User: This target's chain ends in glycine, a residue with no side chain to grip. What can an antibody hold on to around a tail like that? The target is molybdopterin converting factor subunit 1 from Halobacillus, possibly one domain of it.
Target: MLNKILFFAELQEKIGKESVEIDVTGKTVKQVKELMDSEHGLVKVHDAMTAINEEFATSDMVIEKDDVVAFIPPVSGG
Starting antibody, heavy and light variable domains: VH: QVQLQESGAEVMKPGASVKISCKATGYTFVYSYSEWVKQRPGHGLEWIGEILLKFSPTYYNEKFKGKATFTADTSSNTAYMQLSSLTSEDSAVYYCARTDFTTQYWGQGTTLTVSS VL: DIELTQSPATLSVTPGDSVSLSCRASQSIETYLHWYQQKSHESPRLLIKYASTRVSGIPSRFSGSGSGTDFTLSINSVETEDFGMYFCQQVYDLPVTFGGGTKLEIK

Predicted structure:
């Protein structure tokens, strides 16, 4: 039961890949951000805009089976 | 092939407003920021700001707050920049740029001439 | 605002020479620095992102290095299509800023 997590801009550069696949079903957005910080050192993920399945997501929203999560930090200058 | 197409050159009078468009074709950018950059001879490149099309957060260079306003239309994959209260200092080439995962695309530039 | 100082302002070389372009930041920007090329009458083109990551499709003769305040763009064996302007850009803190540019021209 793997969820796809997409990274953009500085997050993508820091982790070195466009995405990871991990089972986070049942976790909140906040808990997933904490996991990305602790496992990958992505401190800036806490400030990132979050989308679930291309829709805005708040920190308390719960990840469901097959959800695609995106972390989109500000200041992406390209 | 992804292309960014900006609106055509504009000649405007002082005090007017103009809206520059930046349409992406060949790819739909779901999570893309549209960047806006001003270039004048002798002044180099100046970053105006950016907008994330889908969710519309914006970030402005403080120098351009009140001058530039960003909007977007995700259904047409188009970003817009409105410049208000035009003066001769606004005469420049204006570029838009967009980034997907690893690739950056630039518009061809929009030349704005403000003259009385 | 974070100031980026590029040097030299102009660099005159013969095709085949190797060159280094400098960008110095007024404060540490870690690795949040990008390099652009702009040829006459063209849009800017991203070469290097985050100090050292070459963008897909950019020739391997371009490389970037540095962190903190001192950054270098290196071009190994300059080709005739490389002549033009080169700008650095910081994306560490708002507002995003550019350096004044280095002109690479034929000797």
């Amino acid at each position: 039961m793997l969820n796809k997590i997409l990274f953009f801009a500085e997050l993508q550069e820091k982790i070195g890949k466009e995405s990871v696949e991990i089972d986070v079903t049942g976790k909140t957005v906040k808990q997933v951000k904490e996991l990305m910080d602790s496992e990958h050192g992505l401190v800036k993920v806490h400030d990132a805009m979050t989308a679930i399945n291309e829709e805005f997501a708040t920190s308390d929203m719960v990840i469901e089976k097959d959800d695609v999560v995106a972390f989109i930090p500000p200041v992406s200058g390209g | 092939q992804v292309q960014l197409q900006e609106s055509g050159a504009e000649v405007m009078k002082p005090g007017a407003s103009v809206k520059i468009s930046c349409k992406a074709t060949g790819y739909t950018f779901v999570y893309s920021y549209s960047e806006w950059v001003k270039q004048r001879p002798g002044h180099g490149l100046e970053w105006i700001g950016e907008i994330l099309l889908k969710f519309s957060p914006t970030y402005y260079n403080e120098k351009f707050k009140g001058k530039a306003t960003f909007t977007a239309d995700t259904s047409s994959n188009t970003a817009y920049m409105q410049l208000s209260s035009l003066t001769s200092e606004d005469s420049a080439v204006y570029y838009c740029a967009r980034t997907d995962f690893t690739t950056q695309y630039w518009g061809q530039g929009t030349t704005l001439t403000v003259s009385s | 605002d974070i100031e980026l100082t590029q040097s030299p302002a102009t660099l005159s070389v013969t095709p085949g020479d190797s060159v280094s372009l400098s960008c110095r930041a007024s404060q540490s920007i870690e690795t949040y620095l990008h390099w652009y090329q702009q040829k006459s009458h063209e849009s800017p083109r991203l070469l290097i992102k985050y100090a050292s990551t070459r963008v897909s499709g950019i020739p391997s003769r371009f490389s970037g290095s540095g962190s903190g305040t001192d950054f270098t763009l290196s071009i190994n064996s300059v080709e005739t299509e490389d002549f033009g302007m080169y700008f650095c850009q910081q994306v560490y803190d708002l507002p995003v800023t550019f350096g004044g540019g280095t002109k690479l021209e034929i000797k």

Reply: Mostly the tail's backbone, plus the surfaces beside it. In the starting model, heavy-chain E50 hydrogen-bonds to target V75 and S76, heavy-chain Y31 and F55 cover an apolar patch that includes F8, A51 and I72, and light-chain Y32, Y50 and T53 meet the acidic E10 and E13. In this protein family the terminal glycine carries the sulfur used to make molybdopterin. Everything here is computed, poses and rankings alike; no binding has been measured. Residues are numbered sequentially along each chain.

User: Begin with the light chain: Y50R in CDR-L2 with V91I in CDR-L3. What happens?

Reply: The pair is expected to be a weaker binder, so the starting design stays. Y50 rests on target E10 and E13 and hydrogen-bonds to E10's backbone; R50 only grazes both. Opposite charge might seem helpful here, but it probably doesn't repay the lost tyrosine contacts. I91 touches V75 and G77 as lightly as V91 did. The two mutations aren't separated.

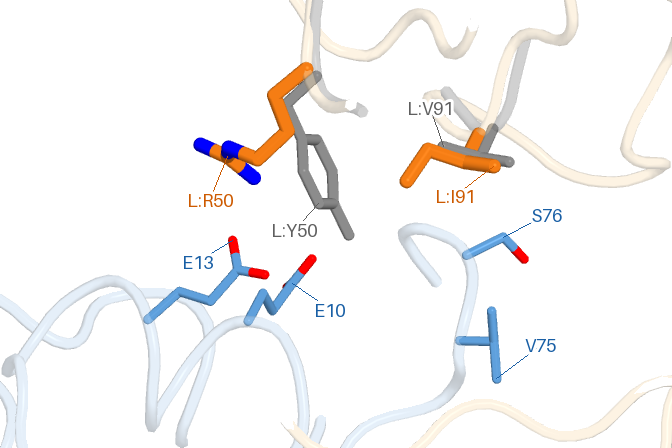
Light-chain Y50R/V91I near target E10, E13, V75 and S76, with the old binder laid onto the new pose; old side chains are gray, new ones orange and target residues blue. Each close-up shows one of several predicted models, with close polar atoms joined by dashes; a bond that most other predictions lack is treated as absent in the text.

User: Now Y50F/T53L, both in CDR-L2 and again on the starting design?

Reply: This version also ranks lower, and neither mutation is kept. F50 still lies against target E10 and E13 but loses the hydrogen bond to E10's backbone. T53 hydrogen-bonds to E13, while L53 hardly meets it. The likely problem is lost polarity beside two acids, though the step can't say which mutation matters more.

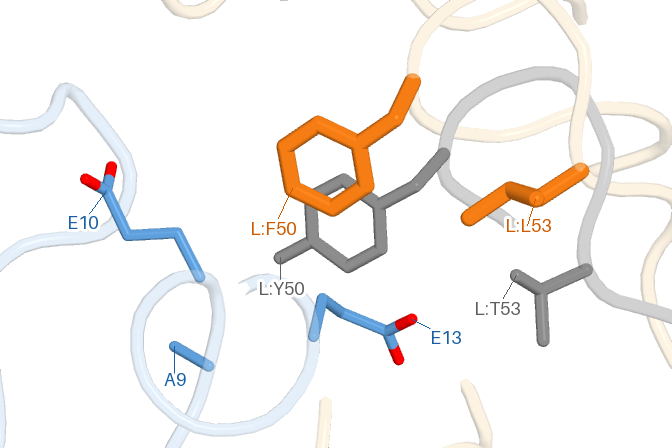
Light-chain Y50F/T53L near target A9, E10 and E13.

User: On the heavy chain, what does P57K in CDR-H2 do?

Reply: It is predicted to stabilize the complex, and K57 is carried forward. P57 scarcely reaches target M49, whereas K57 lies against it, and neighboring heavy-chain K54 now contacts E54. A longer side chain at 57 plausibly finds more surface to cover. As the only mutation in this step, P57K earns the gain itself.

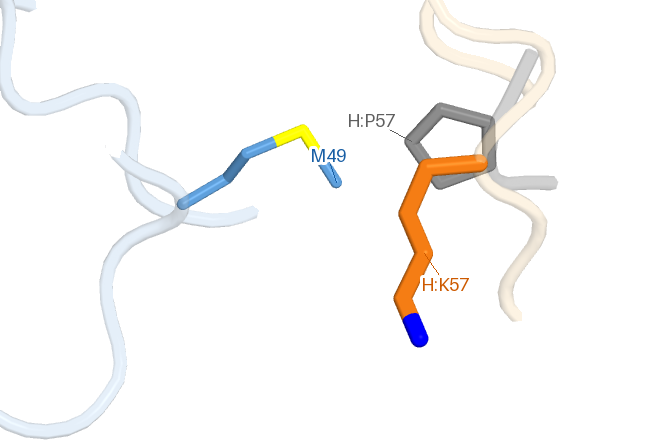
Heavy-chain P57K near target M49.

User: With K57 in place, try heavy-chain F101D in CDR-H3 together with light-chain Y32H in CDR-L1.

Reply: The double mutant ranks higher and becomes the best design so far. F101 sits on target F8; D101 gives that up for a hydrogen bond to Q12, at the price of sitting near E18, which has the same charge. H32 keeps both the hydrogen bond and the packing that Y32 has with E10. A polar residue may simply suit Q12 better, but the gain belongs to the pair.

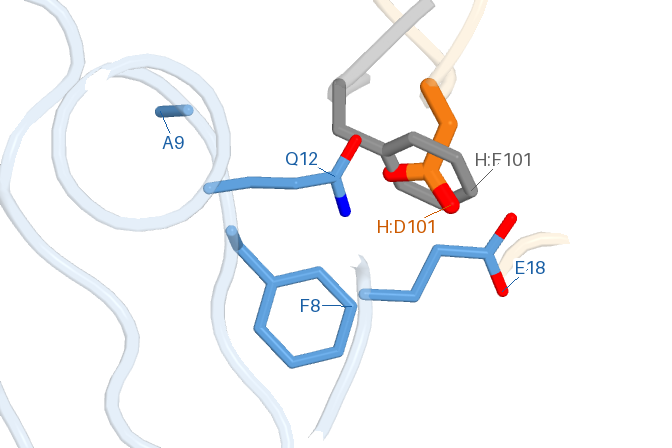
Heavy-chain F101D near target F8, A9, Q12 and E18.

User: Next, two CDR-L3 mutations in the light chain: L94Q/V96S?

Reply: Another predicted improvement, so both are kept. L94 and V96 each rest on target S76. Q94 instead lies on G77 and hydrogen-bonds to its backbone, while S96 makes only slight contact with S76. The model also loses a salt bridge between light-chain D93 and K44, so this is a trade. A polar side chain probably suits the exposed tail, though the step doesn't isolate Q94.

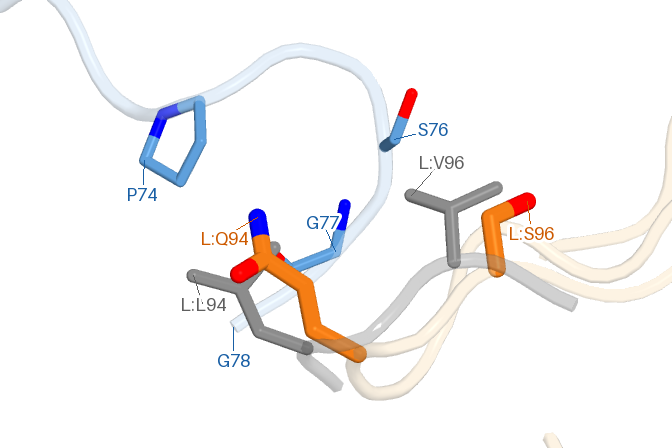
Light-chain L94Q/V96S near target P74, S76, G77 and G78.

User: What about E50L, in heavy-chain CDR-H2?

Reply: It is predicted to destabilize the complex badly, and E50 stays. In the best design so far, E50 packs against target P74 and hydrogen-bonds to S76 and to the backbone of V75 and S76. L50 keeps only an apolar contact with V75. Leucine's side chain can't form hydrogen bonds, which is the likeliest reason for so large a drop from a single mutation.

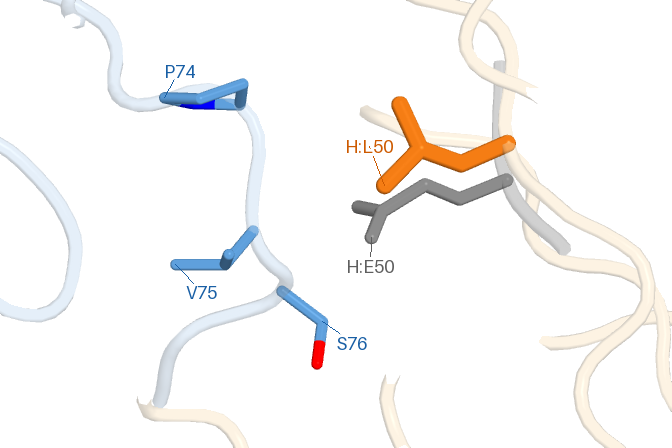
Heavy-chain E50L near target P74, V75 and S76.

User: And F55I, a few residues along in the same loop?

Reply: That one falls far down the ranking too, and F55 remains. F55 spans target A51, E55 and F56; I55 holds on to F56 alone. Nearby, K54 and K57 lose their contacts with E54 and M49. Isoleucine is smaller and has no aromatic ring, so it probably covers too little of this patch.

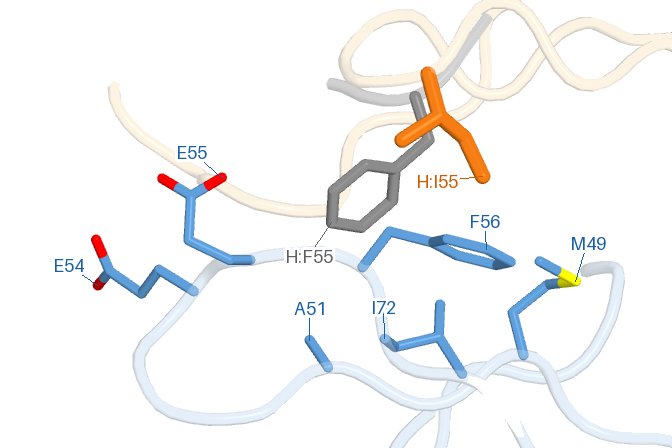
Heavy-chain F55I near target M49, A51, E54, E55, F56 and I72.

User: How does heavy-chain Y59R in CDR-H2 fare alongside light-chain Y50N in CDR-L2?

Reply: Far worse than the best design so far, which is unchanged. R59 still lies on target P74 and adds a hydrogen bond to D47's backbone. N50, however, gives up Y50's packing on A9, E10 and E13 and its hydrogen bond to E10's backbone, keeping only a hydrogen bond to E13. Asparagine's small size may be part of the trouble, but the blame can't be divided.

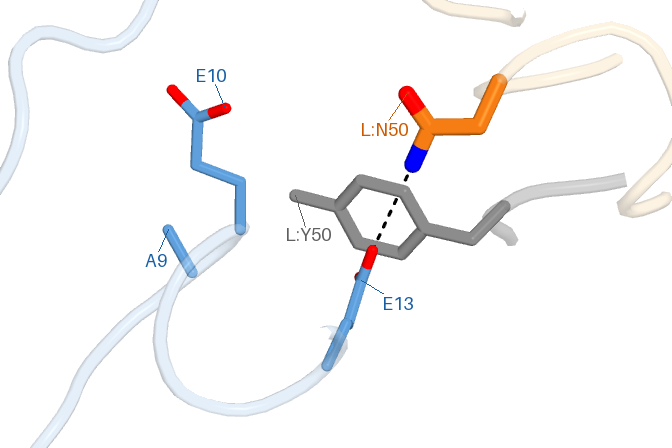
Light-chain Y50N near target A9, E10 and E13.

User: Take E50I/Y59V, both in heavy-chain CDR-H2.

Reply: The complex is expected to be much weaker, and neither mutation is kept. I50 loses every hydrogen bond E50 makes to target V75 and S76, leaving contact with V75 only. V59 has no steady contact where Y59 covers P74. Lost polarity at 50 is a plausible cause, as with E50L, but the loss of Y59 may contribute.

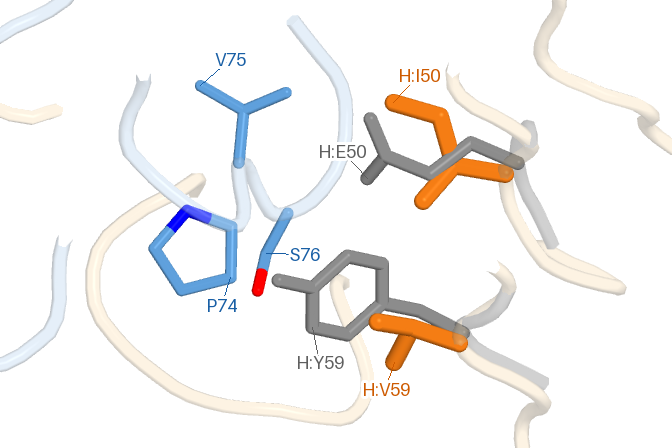
Heavy-chain E50I/Y59V near target P74, V75 and S76.

User: What does Y33K do in heavy-chain CDR-H1?

Reply: It ranks far lower, so Y33 stays for now. Y33 lies along target I72, P73, P74 and V75 and hydrogen-bonds to the backbone of I72 and P73. For K33 the model finds no placement it trusts, so its new contacts can't be read. A charged side chain is probably a poor match for that largely apolar stretch.

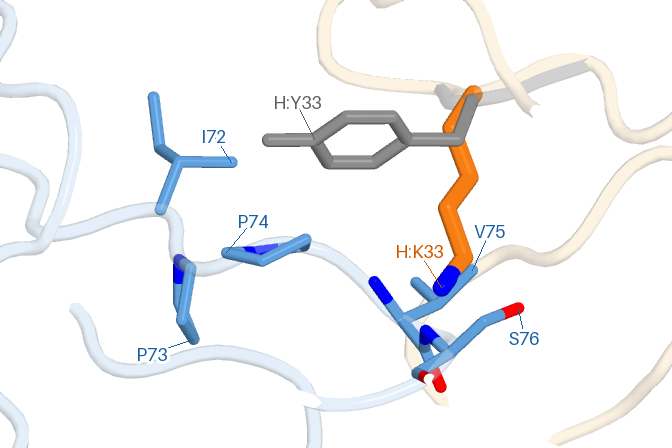
Heavy-chain Y33K, laid onto the earlier design's pose, near target I72, P73, P74, V75 and S76.

User: Return to heavy-chain position 50, this time with E50V alone.

Reply: Again the predicted loss is large, and the glutamate is retained. The modelled pose is too uncertain to show what V50 touches. What is missing is clear enough: valine can't replace E50's side-chain hydrogen bonds to target S76 and to the backbone of V75 and S76, a reason that also fits the leucine and isoleucine versions.

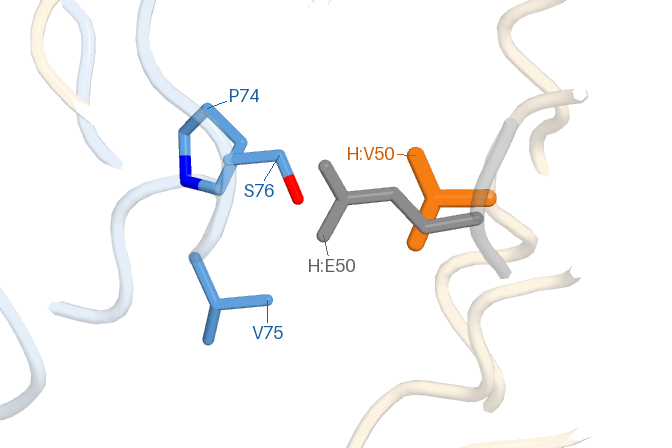
Heavy-chain E50V, laid onto the earlier design's pose, near target P74, V75 and S76.

User: And L52R/F55L, also in heavy-chain CDR-H2?

Reply: This pair is predicted to be a much weaker binder, and it is dropped. L52 rests on target M49 and I72, and F55 on A51, E55 and F56. Without a dependable pose, the replacements' contacts remain unknown. Putting a charge against M49 and I72 may hurt, as may shrinking the aromatic residue, and the step can't separate them.

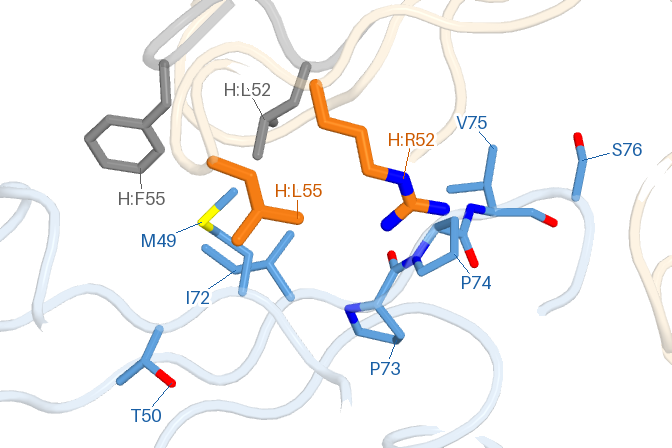
Heavy-chain L52R/F55L, laid onto the earlier design's pose, near target M49, T50, I72, P73, P74, V75 and S76.

User: Try heavy-chain V30P in CDR-H1 with light-chain S96A in CDR-L3.

Reply: Little changes: the pair ranks about level, so the best design so far stands. P30 almost loses V30's contact with target E54, while A96 settles against S76, which S96 hardly meets. Some hydrogen bonds from heavy-chain Y33 and E50 also disappear. Small gains and losses may cancel, but the contacts don't settle it.

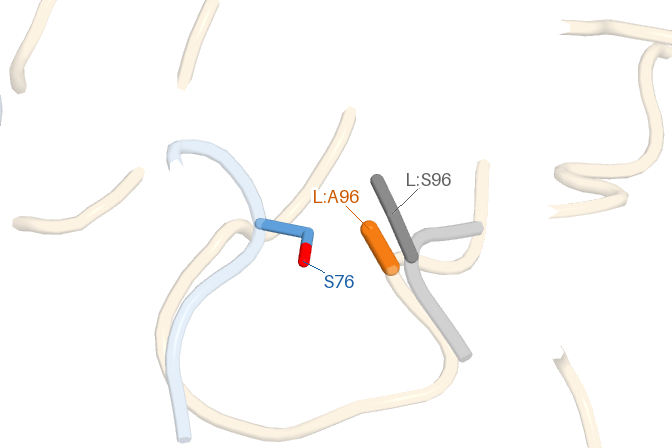
Light-chain S96A near target S76.

User: Do V91I/Y92D, side by side in light-chain CDR-L3, shift anything?

Reply: Not noticeably; the ranking is about the same, and neither is adopted. I91 preserves V91's packing on target S76 and its backbone-to-backbone hydrogen bond with G77. D92 keeps the similar backbone bond with G78 and adds a salt bridge to K44. Light-chain H32, meanwhile, loses its packing on E10. The new charge pairing fits K44, yet brings no predicted advantage overall.

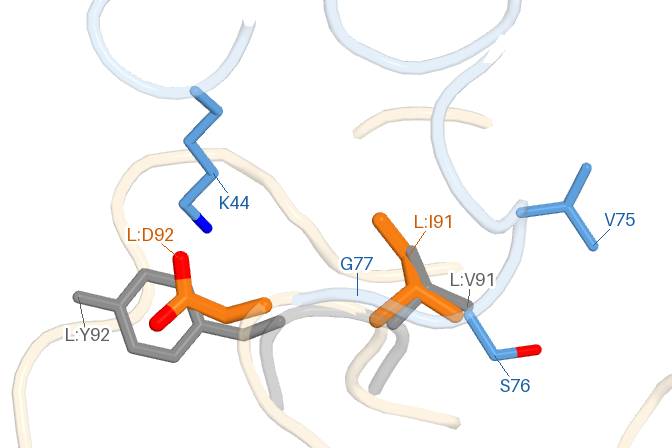
Light-chain V91I/Y92D near target K44, V75, S76 and G77.

User: Then F29S/Y33V, both in heavy-chain CDR-H1?

Reply: Together they are predicted to stabilize the complex, and both are carried forward. S29 abandons F29's contact with target F8. V33 keeps V75 but gives up Y33's other packing and its hydrogen bonds to the backbone of I72 and P73. Heavy-chain F55 gains contact with E54. The listed contacts mostly shrink, so they don't explain the improvement, and neither mutation can claim it alone.

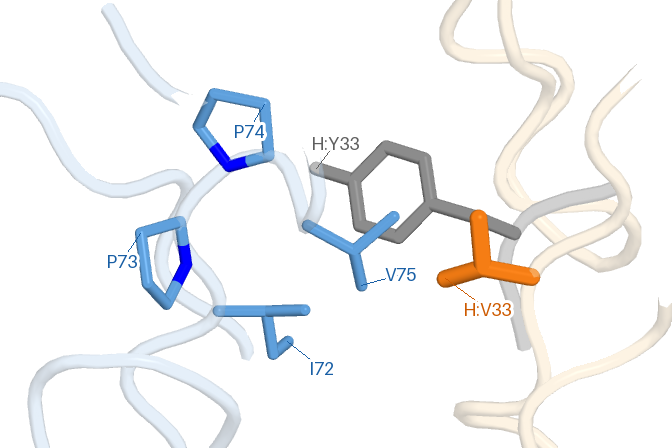
Heavy-chain Y33V near target I72, P73, P74 and V75.

User: Which design comes out on top, and what does it carry?

Reply: The one from that step. It combines heavy-chain F29S, Y33V, P57K and F101D with light-chain Y32H, L94Q and V96S, and it ranks far above the start, with a confidently predicted interface.
Final antibody, heavy and light variable domains: VH: QVQLQESGAEVMKPGASVKISCKATGYTSVYSVSEWVKQRPGHGLEWIGEILLKFSKTYYNEKFKGKATFTADTSSNTAYMQLSSLTSEDSAVYYCARTDDTTQYWGQGTTLTVSS VL: DIELTQSPATLSVTPGDSVSLSCRASQSIETHLHWYQQKSHESPRLLIKYASTRVSGIPSRFSGSGSGTDFTLSINSVETEDFGMYFCQQVYDQPSTFGGGTKLEIK

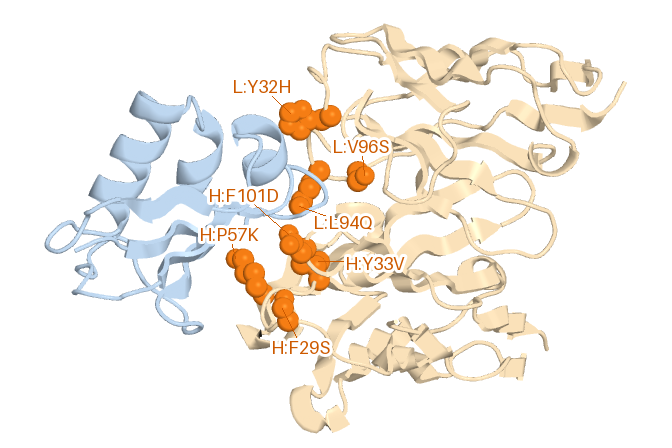
The whole final complex, target pale blue and binder pale orange, with the side chains that differ from the start shown as orange spheres.

User: So what does this target want from a binder?

Reply: At the tail, the predictions favor hydrogen bonding. Heavy-chain E50 is the clearest case: leucine and valine each cost a great deal alone, and isoleucine did so alongside Y59V. Light-chain Q94 also suits the tail, bonding to target S76 and G77's backbone in the final model, though it arrived with V96S.

On the patch around M49, A51 and F56, they favor a large aromatic residue at heavy-chain 55. Isoleucine fails there by itself, and leucine fails alongside L52R. Keeping L52 apolar against M49 and I72 looks prudent, but is less certain for the same reason.

Beside E10 and E13, light-chain Y50 is worth keeping, since arginine, phenylalanine and asparagine all appear in lower-ranked designs, always with a partner mutation. T53 offers E13 a hydrogen bond, and H32 serves E10.

At heavy-chain 33, avoid lysine; small, apolar valine is tolerated, at least with S29. K57 helps when introduced, although its contact with M49 isn't among those of the final model. D101 bonds to Q12 but sits near E18, so more negative charge there looks risky. The broad lesson is to match polar groups to the tail and aromatic bulk to the apolar patch, and not to assume that more contacts mean a better predicted binder.